The target is a PfkB family carbohydrate kinase from Bacillales. The site is an exposed strand near its N-terminus, together with the surrounding helices and loops.

Target sequence: MTVIFDPNLRRKLWTEDKARRILTEQSGLADIVLPGVAEGEFLFGTSDIKEIGQSFLGLGANLAIVKLGAKGAHYFSGSENARVPGFKVERVIDPIGAGDAFAAGFITGLIENLPLKDAVVRANGFGAMVTLVKGDVEGLPERMELEQFIGQASFEDVQR

Starting minibinder, 63 residues: MPRLRIYLINTDSRLAKRYAEQYAEAADAEVVVIGFRPPRPGETAREYVEATRRRLRRLARRR

In silico complex, binder last:
């Protein structure tokens, strides 16, 4: 069993104190957390990406992937950490859902047993591509479109 | 071999579930989305988190 927690702060639904306590304690239930910088600032009082990642590991996560928006993501696992650059998009049509698409992309990478860096690249790609379509499920990118966007061709995908 | 089960907490995105399920079918994996809920009237933060912990324990015991 792998537990992934996306804090997804929704201030209008909670008091700040209750939100802070819930998000902190729920982070401790997770193997993997996918926070944004804003959630790190809210919980820990810092915008330093390395401090945010280390703080989530300190809460009990084995892996923290700090989402950086257009700049990509930075993952932290034990003493290891690395920045994974984001994808350049020329025009954002609809930013809604980019964080959820990031989570989806990362989860698909876990399911396919991709190396961590490659799973984060896919997550960045999902997040970027979703901003290029308006929220219709039928308009969402398929796997081949995603791979072309990332700049990878997969010769092993014959078995799709 | 062990089933891969992924529990995604604090999202209500059908997008994450839809993509993950497409990939999961080929890999004998399951994705369970535990969506956001507001705290119940009078529910403390500790009670909220304990309810989540109990749900995860129950789900971990299922096939």
């Amino acid at each position: 069993m792998t537990v992934i927690f996306d804090p997804n702060l929704r201030r209008k639904l909670w008091t700040e104190d209750k939100a802070r306590r819930i998000l902190t304690e729920q982070s401790g239930l997770a193997d993997i957390v996918l926070p944004g910088v804003a959630e790190g600032e809210f919980l820990f009082g810092t915008s330093d990406i390395k401090e945010i990642g280390q703080s989530f590991l300190g809460l009990g996560a084995n892996l923290a992937i700090v989402k950086l928006g257009a700049k990509g993501a930075h993952y932290f696992s034990g003493s290891e950490n690395a920045r994974v650059p984001g994808f350049k998009v020329e025009r954002v049509i609809d930013p809604i859902g980019a964080g959820d698409a990031f989570a989806a992309g990362f989860i698909t990478g876990l399911i396919e047993n991709l190396p961590l860096k490659d799973a984060v690249v896919r997550a960045n790609g999902f997040g970027a591509m979703v901003t290029l379509v308006k929220g219709d499920v039928e308009g969402l990118p398929e796997r081949m479109e995603l791979e072309q966007f990332i700049g990878q061709a997969s010769f092993e995908d014959v078995q799709r | 071999m062990p089933r891969l089960r992924i529990y995604l907490i604090n999202t209500d995105s059908r997008l994450a579930k839809r993509y993950a399920e497409q990939y999961a079918e080929a890999a004998d994996a399951e994705v369970v989305v535990i969506g956001f809920r507001p705290p119940r009237p009078g529910e403390t933060a500790r009670e909220y988190v304990e309810a989540t912990r109990r749900r995860l324990r129950r789900l971990a015991r299922r096939r």

The binder's first strand pairs with target T2 to D6. Its first helix lies along target D100 to E112, and its second along target R21 to L29. Nothing here is assayed: all structures and effects on binding are model predictions. Each variant is built on the template, the best design so far.

Variant 1 is L4I/F36Y/R37K. Strand residue L4 touches target I111, loop residue F36 meets target L13 and W14, and R37 has no steady partner. The changes leave the predicted hold as it was. I4 and Y36 keep the same partners, as suits conservative swaps, and the template stands.

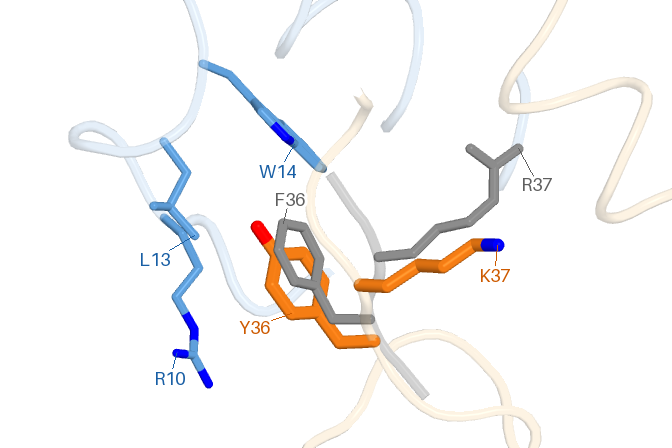
F36Y/R37K near target R10, L13 and W14, with old side chains gray, new ones orange and target residues blue. Each close-up shows one of several predicted models, with close polar atoms joined by dashes; some don't hold up in repeat predictions, and the text doesn't count them.

Variant 2 is T11E/L15I/A27N. Loop residue T11 hydrogen-bonds to target D100, first-helix L15 contacts target A101, V130 and L140, and loop residue A27 grazes target I111. Grafting these on improves the modelled grip, giving a new template. E11 forms a salt bridge with target R10, I15 trades target V130 for G97 and D100, and N27 rests against target I111. Charge pairing or closer fit could be responsible.

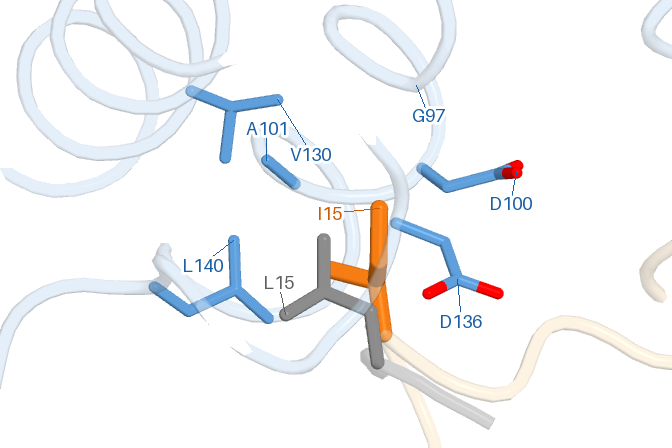
L15I among target G97, D100, A101, V130 and L140.

Variant 3 is R5L/I9K/A45W. R5 and I9 make backbone hydrogen bonds to the target strand, and second-helix A45 touches target R21. The predicted effect is neutral, so the template stays. L5 reaches target I4, L110 and I111, K9 pairs with target D100, and W45 spreads onto target I22 and E25. These gains may offset the lost backbone bonds.

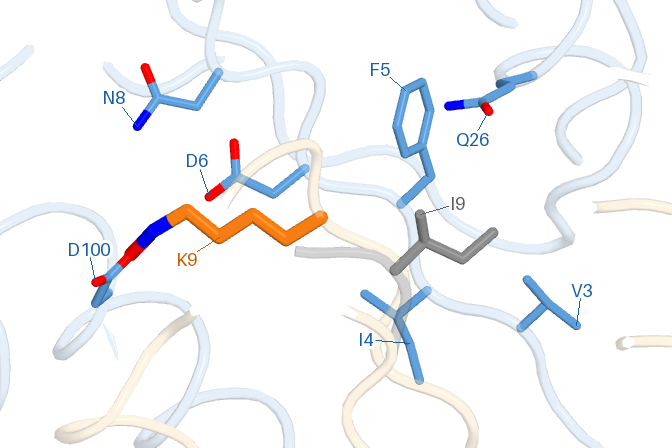
I9K with target V3 to D6 and D100.

Variant 4 is E11N/R18D. E11 pairs with target R10, while first-helix R18 engages target V137, L140 and E142. With both changes, the modelled complex is no tighter or weaker, and neither is kept. N11 hydrogen-bonds to target D6 and D100, and D18 has no steady contact. The old salt bridges seem dispensable or replaceable.

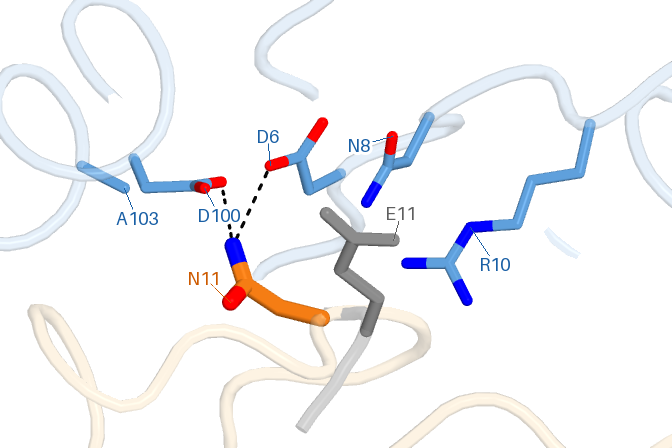
E11N near target D6, R10 and D100.

Variant 5 is N10S/A45S. Loop residue N10 hydrogen-bonds to target D6, and A45 sits against target R21. The pair leaves the predicted hold about the same and is not kept. S10 only brushes target D6 and S45 retains its partner, suggesting that the asparagine's bond adds little.

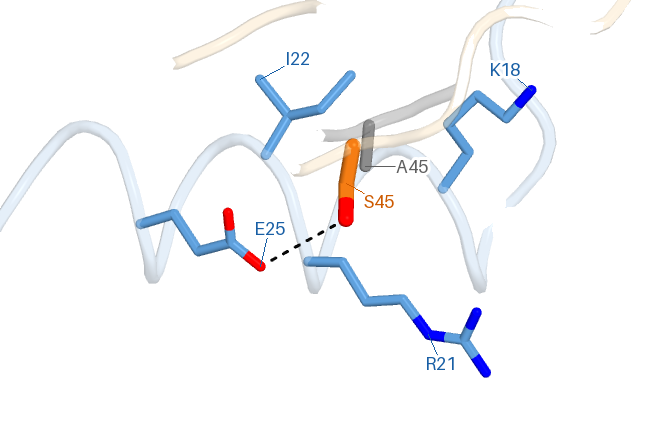
A45S beside target K18, R21, I22 and E25.

Variant 6 is N10K/A20G, replacing that same asparagine and a first-helix alanine that skims target I107 and I111. Grafting them on greatly improves the predicted grip, and this becomes the template. K10 forms a salt bridge with target D6 and lies against target D100 and A103, while the binder backbone at R14 and I15 gains hydrogen bonds to that D100. A positive charge plausibly suits this acidic spot despite nearby target K67. G20 still makes little contact but may let the helix settle, and the two effects are not separated.

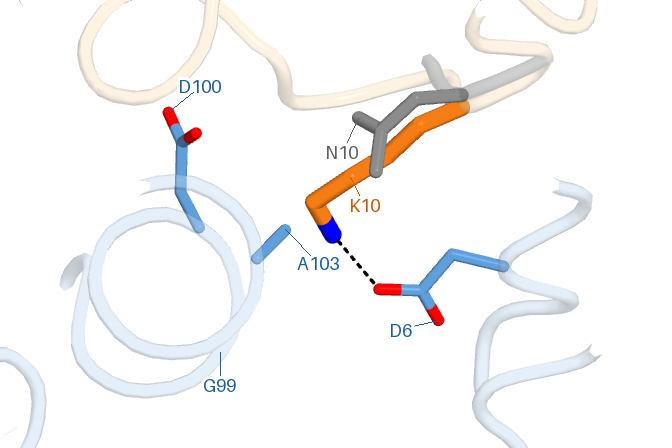
N10K among target D6, G99, D100 and A103.

Variant 7 is L8W/Y23F/L56R. Strand residue L8 contacts target I4 and I107, first-helix Y23 meets target T108, I111, E112 and R143, and second-helix L56 touches target V3. The computed effect is a large reduction in binding, so all are dropped. W8 shifts toward target A103 and A104, F23 loses target I111 and E112, and R56 keeps its partner. Binder K10 loses its bridge to target D6, perhaps through crowding by the tryptophan.

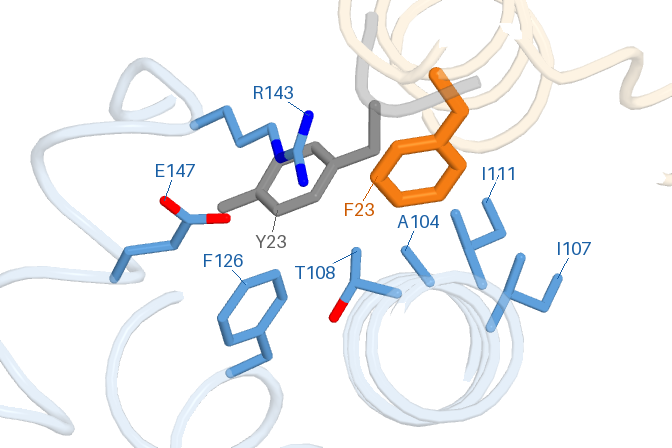
Y23F near target A104, T108, I111 and R143.

Variant 8 is R5Q/K10Y/Q22H. R5 bonds through its backbone to target T2, K10 pairs with target D6, and first-helix Q22 grazes target E142. When these are introduced, the predicted complex is far weaker, and the template stays. Q5 keeps the backbone bond and H22 has no steady partner. Y10 touches target D6, N8 and D100 but is uncharged, making the missing salt bridge a likely cause.

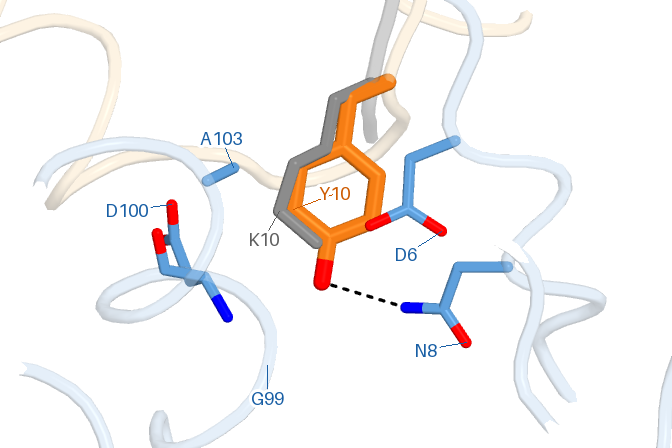
K10Y among target D6, N8, D100 and A103.

Variant 9 is I6V/K10H. Strand residue I6 rests on target I4 and L110, and K10 lies between target D6 and D100. The pair leaves the modelled hold much looser and is discarded. V6 contacts target I4 and I107, while H10 hydrogen-bonds to target D6. A mostly neutral histidine probably cannot replace lysine's charge, though the smaller valine may also cost something.

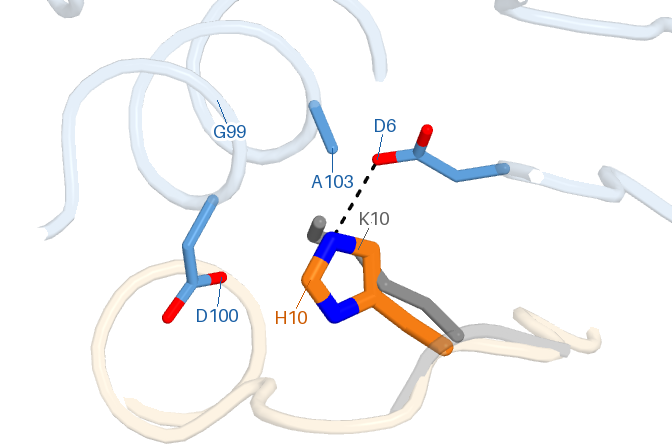
K10H beside target D6, D100 and A103.

Variant 10 is R5M/Y48Q. R5 pairs with the backbone of target T2, and second-helix Y48 leans on target I22 and Q26. Grafting these on sharply loosens the predicted grip, and neither is kept. M5 exchanges its backbone bond for contacts with target T2, I4, L110 and I111, and Q48 turns to target W14. Variant 3 tolerates a similar shift at binder position 5, so the lost aromatic ring is the likelier cause.

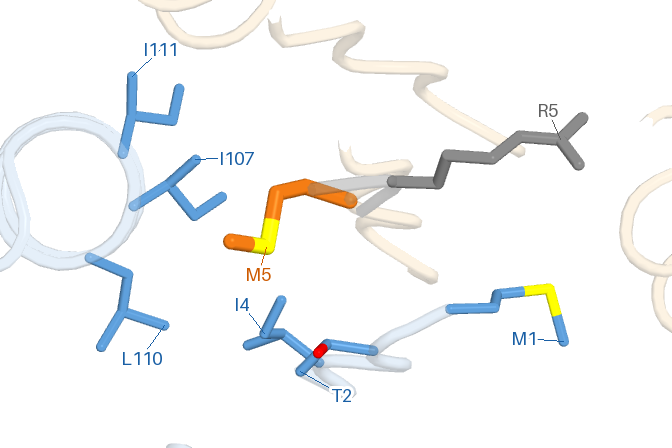
R5M near target T2, I4, L110 and I111.

Variant 11 is E11D/R53G. In this template E11 only brushes target N8 and R10, while second-helix R53 touches target L29. The predicted effect is neutral, and the template is unchanged. D11 skims target N8 and G53 scarcely reaches target L29, suggesting that neither old side chain carries much load.

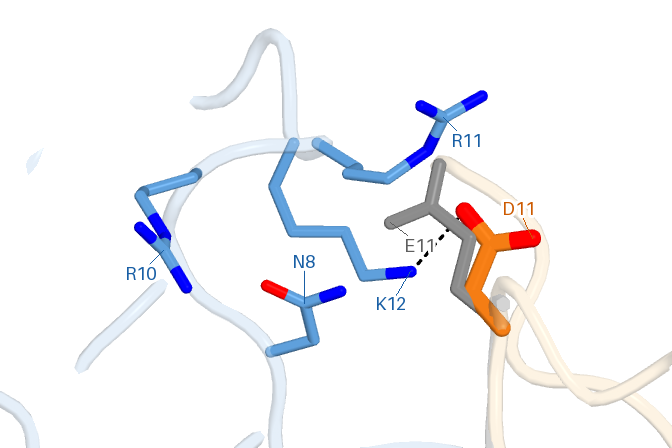
E11D near target N8 and R10.

Variant 12 is I6T/Y23D. I6 contacts target I4 and L110, and Y23 spans target T108, I111, E112 and R143. With these introduced, the modelled complex is far weaker, and both are dropped. T6 makes almost no contact, while D23 bridges to target R143 but sits near the like charge of target E112. The new bridge apparently cannot repay the lost nonpolar contact.

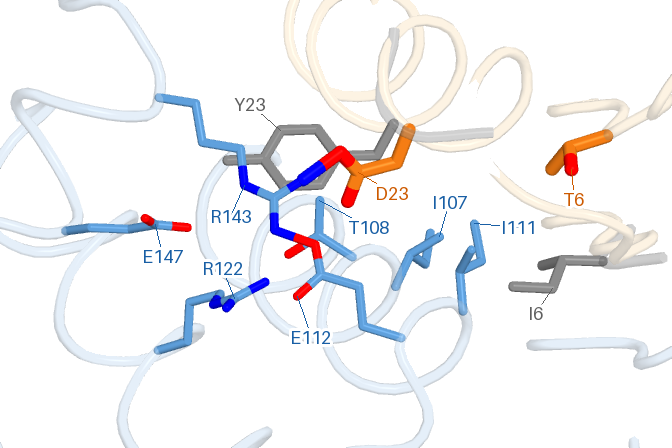
Y23D/I6T with target T108, I111, E112 and R143.

Variant 13 is G20Q/R63L. G20 hardly reaches target I107 and I111, and terminal R63 has no steady contact. The changes leave the predicted hold looser and are not kept. Q20 presses on target A104 and I107, while L63 stays free. Binder R14 and I15 lose their backbone bonds to target D100, so the added bulk may displace the helix.

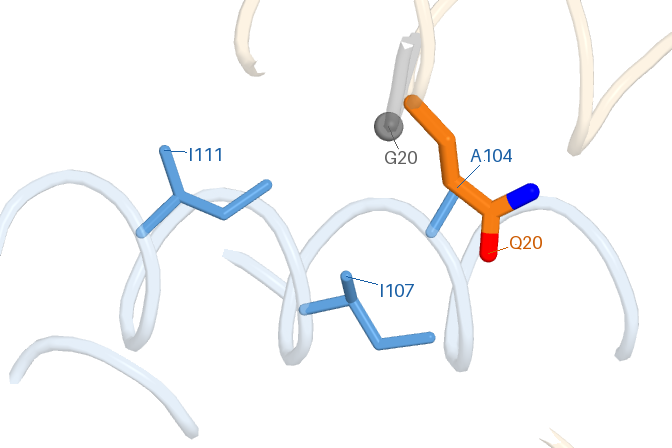
G20Q facing target A104, I107 and I111.

Variant 14 is S13A/F36M, both in loops. S13 grazes target D100, and F36 now contacts target F5, I22 and L23. Grafting them on improves the computed grip, and both enter the template. A13 stays marginal, M36 keeps only target F5, and binder V49 gains target I22. These contacts do not clearly explain the gain.

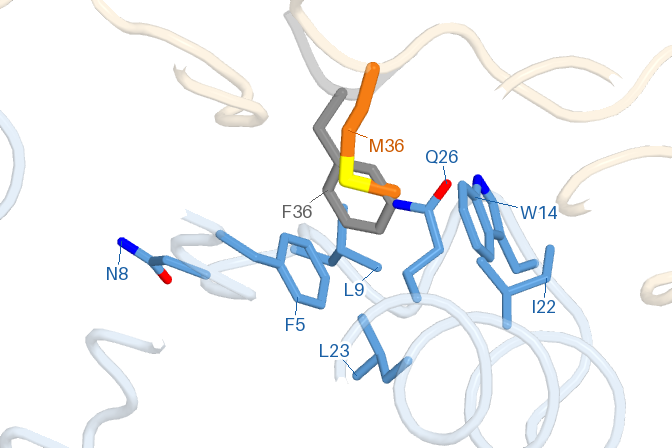
F36M among target F5, W14, I22 and L23.

Variant 15 is D12G/R14P/A26E. Loop residue D12 pairs with target R10; in the first helix, R14 engages target D100 and V137, and A26 has no steady partner. The predicted effect is neutral, so the template stays. G12 and P14 only skim target D100, while E26 forms a salt bridge with target R143 that may compensate.

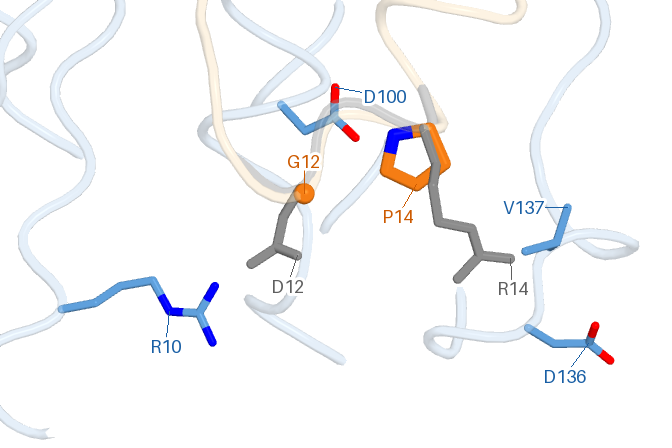
R14P/D12G near target R10, D100 and V137.

Variant 16 is I6W/G20Y. I6 sits against target I4, I107 and L110, and G20 lightly meets target I107 and I111. With both rings introduced, the predicted complex is weaker, and neither is kept. W6 contacts target T2, L110 and I111, and Y20 touches target I107. Binder R5 loses its backbone bond to target T2, which suggests overfilling.

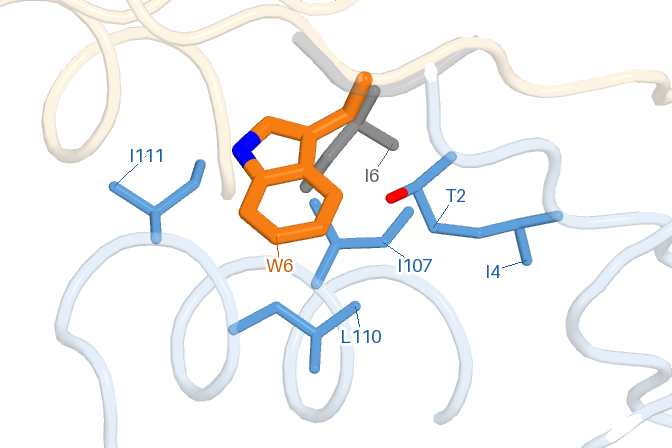
I6W among target T2, I4, I107, L110 and I111.

The best design is variant 14, which carries N10K/T11E/S13A/L15I/A20G/A27N/F36M. It is predicted to bind far better than the start, with a confidently modelled interface.

Final sequence: MPRLRIYLIKEDARIAKRYGEQYAEANDAEVVVIGMRPPRPGETAREYVEATRRRLRRLARRR

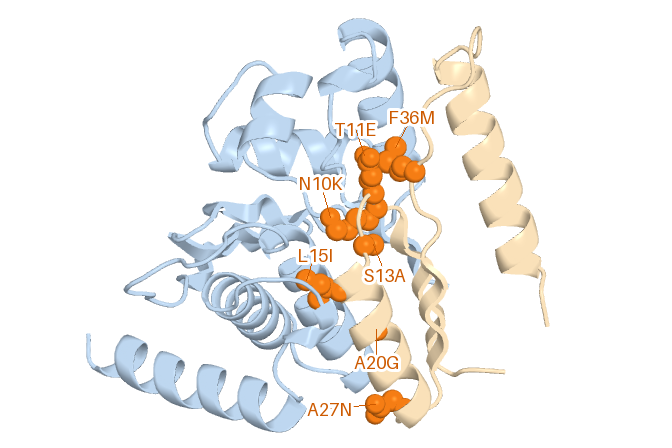
The final complex, with the target pale blue, the binder pale orange and side chains that differ from the start as orange spheres.

The predictions favor a binder whose residues 5, 7 and 9 pair with the backbone of the target strand, while medium-sized aliphatic side chains at 6 and 8 cover target I4 and I107. They favor lysine at binder position 10, between target D6 and D100, followed by a helix whose first backbone groups bond to target D100. Along that helix, the preferred design has isoleucine at 15, glycine at 20 and tyrosines at 19 and 23. On the other flank, binder M36 meets target F5, and binder Y48 and V49 cover target I22. Binder positions 11, 45 and 53 appear tolerant.

Because the changes come in groups, these preferences are inferences. The predictions argue against removing the positive charge at binder position 10, adding bulk at 6, 8 or 20, and putting smaller polar side chains at 6, 23 or 48.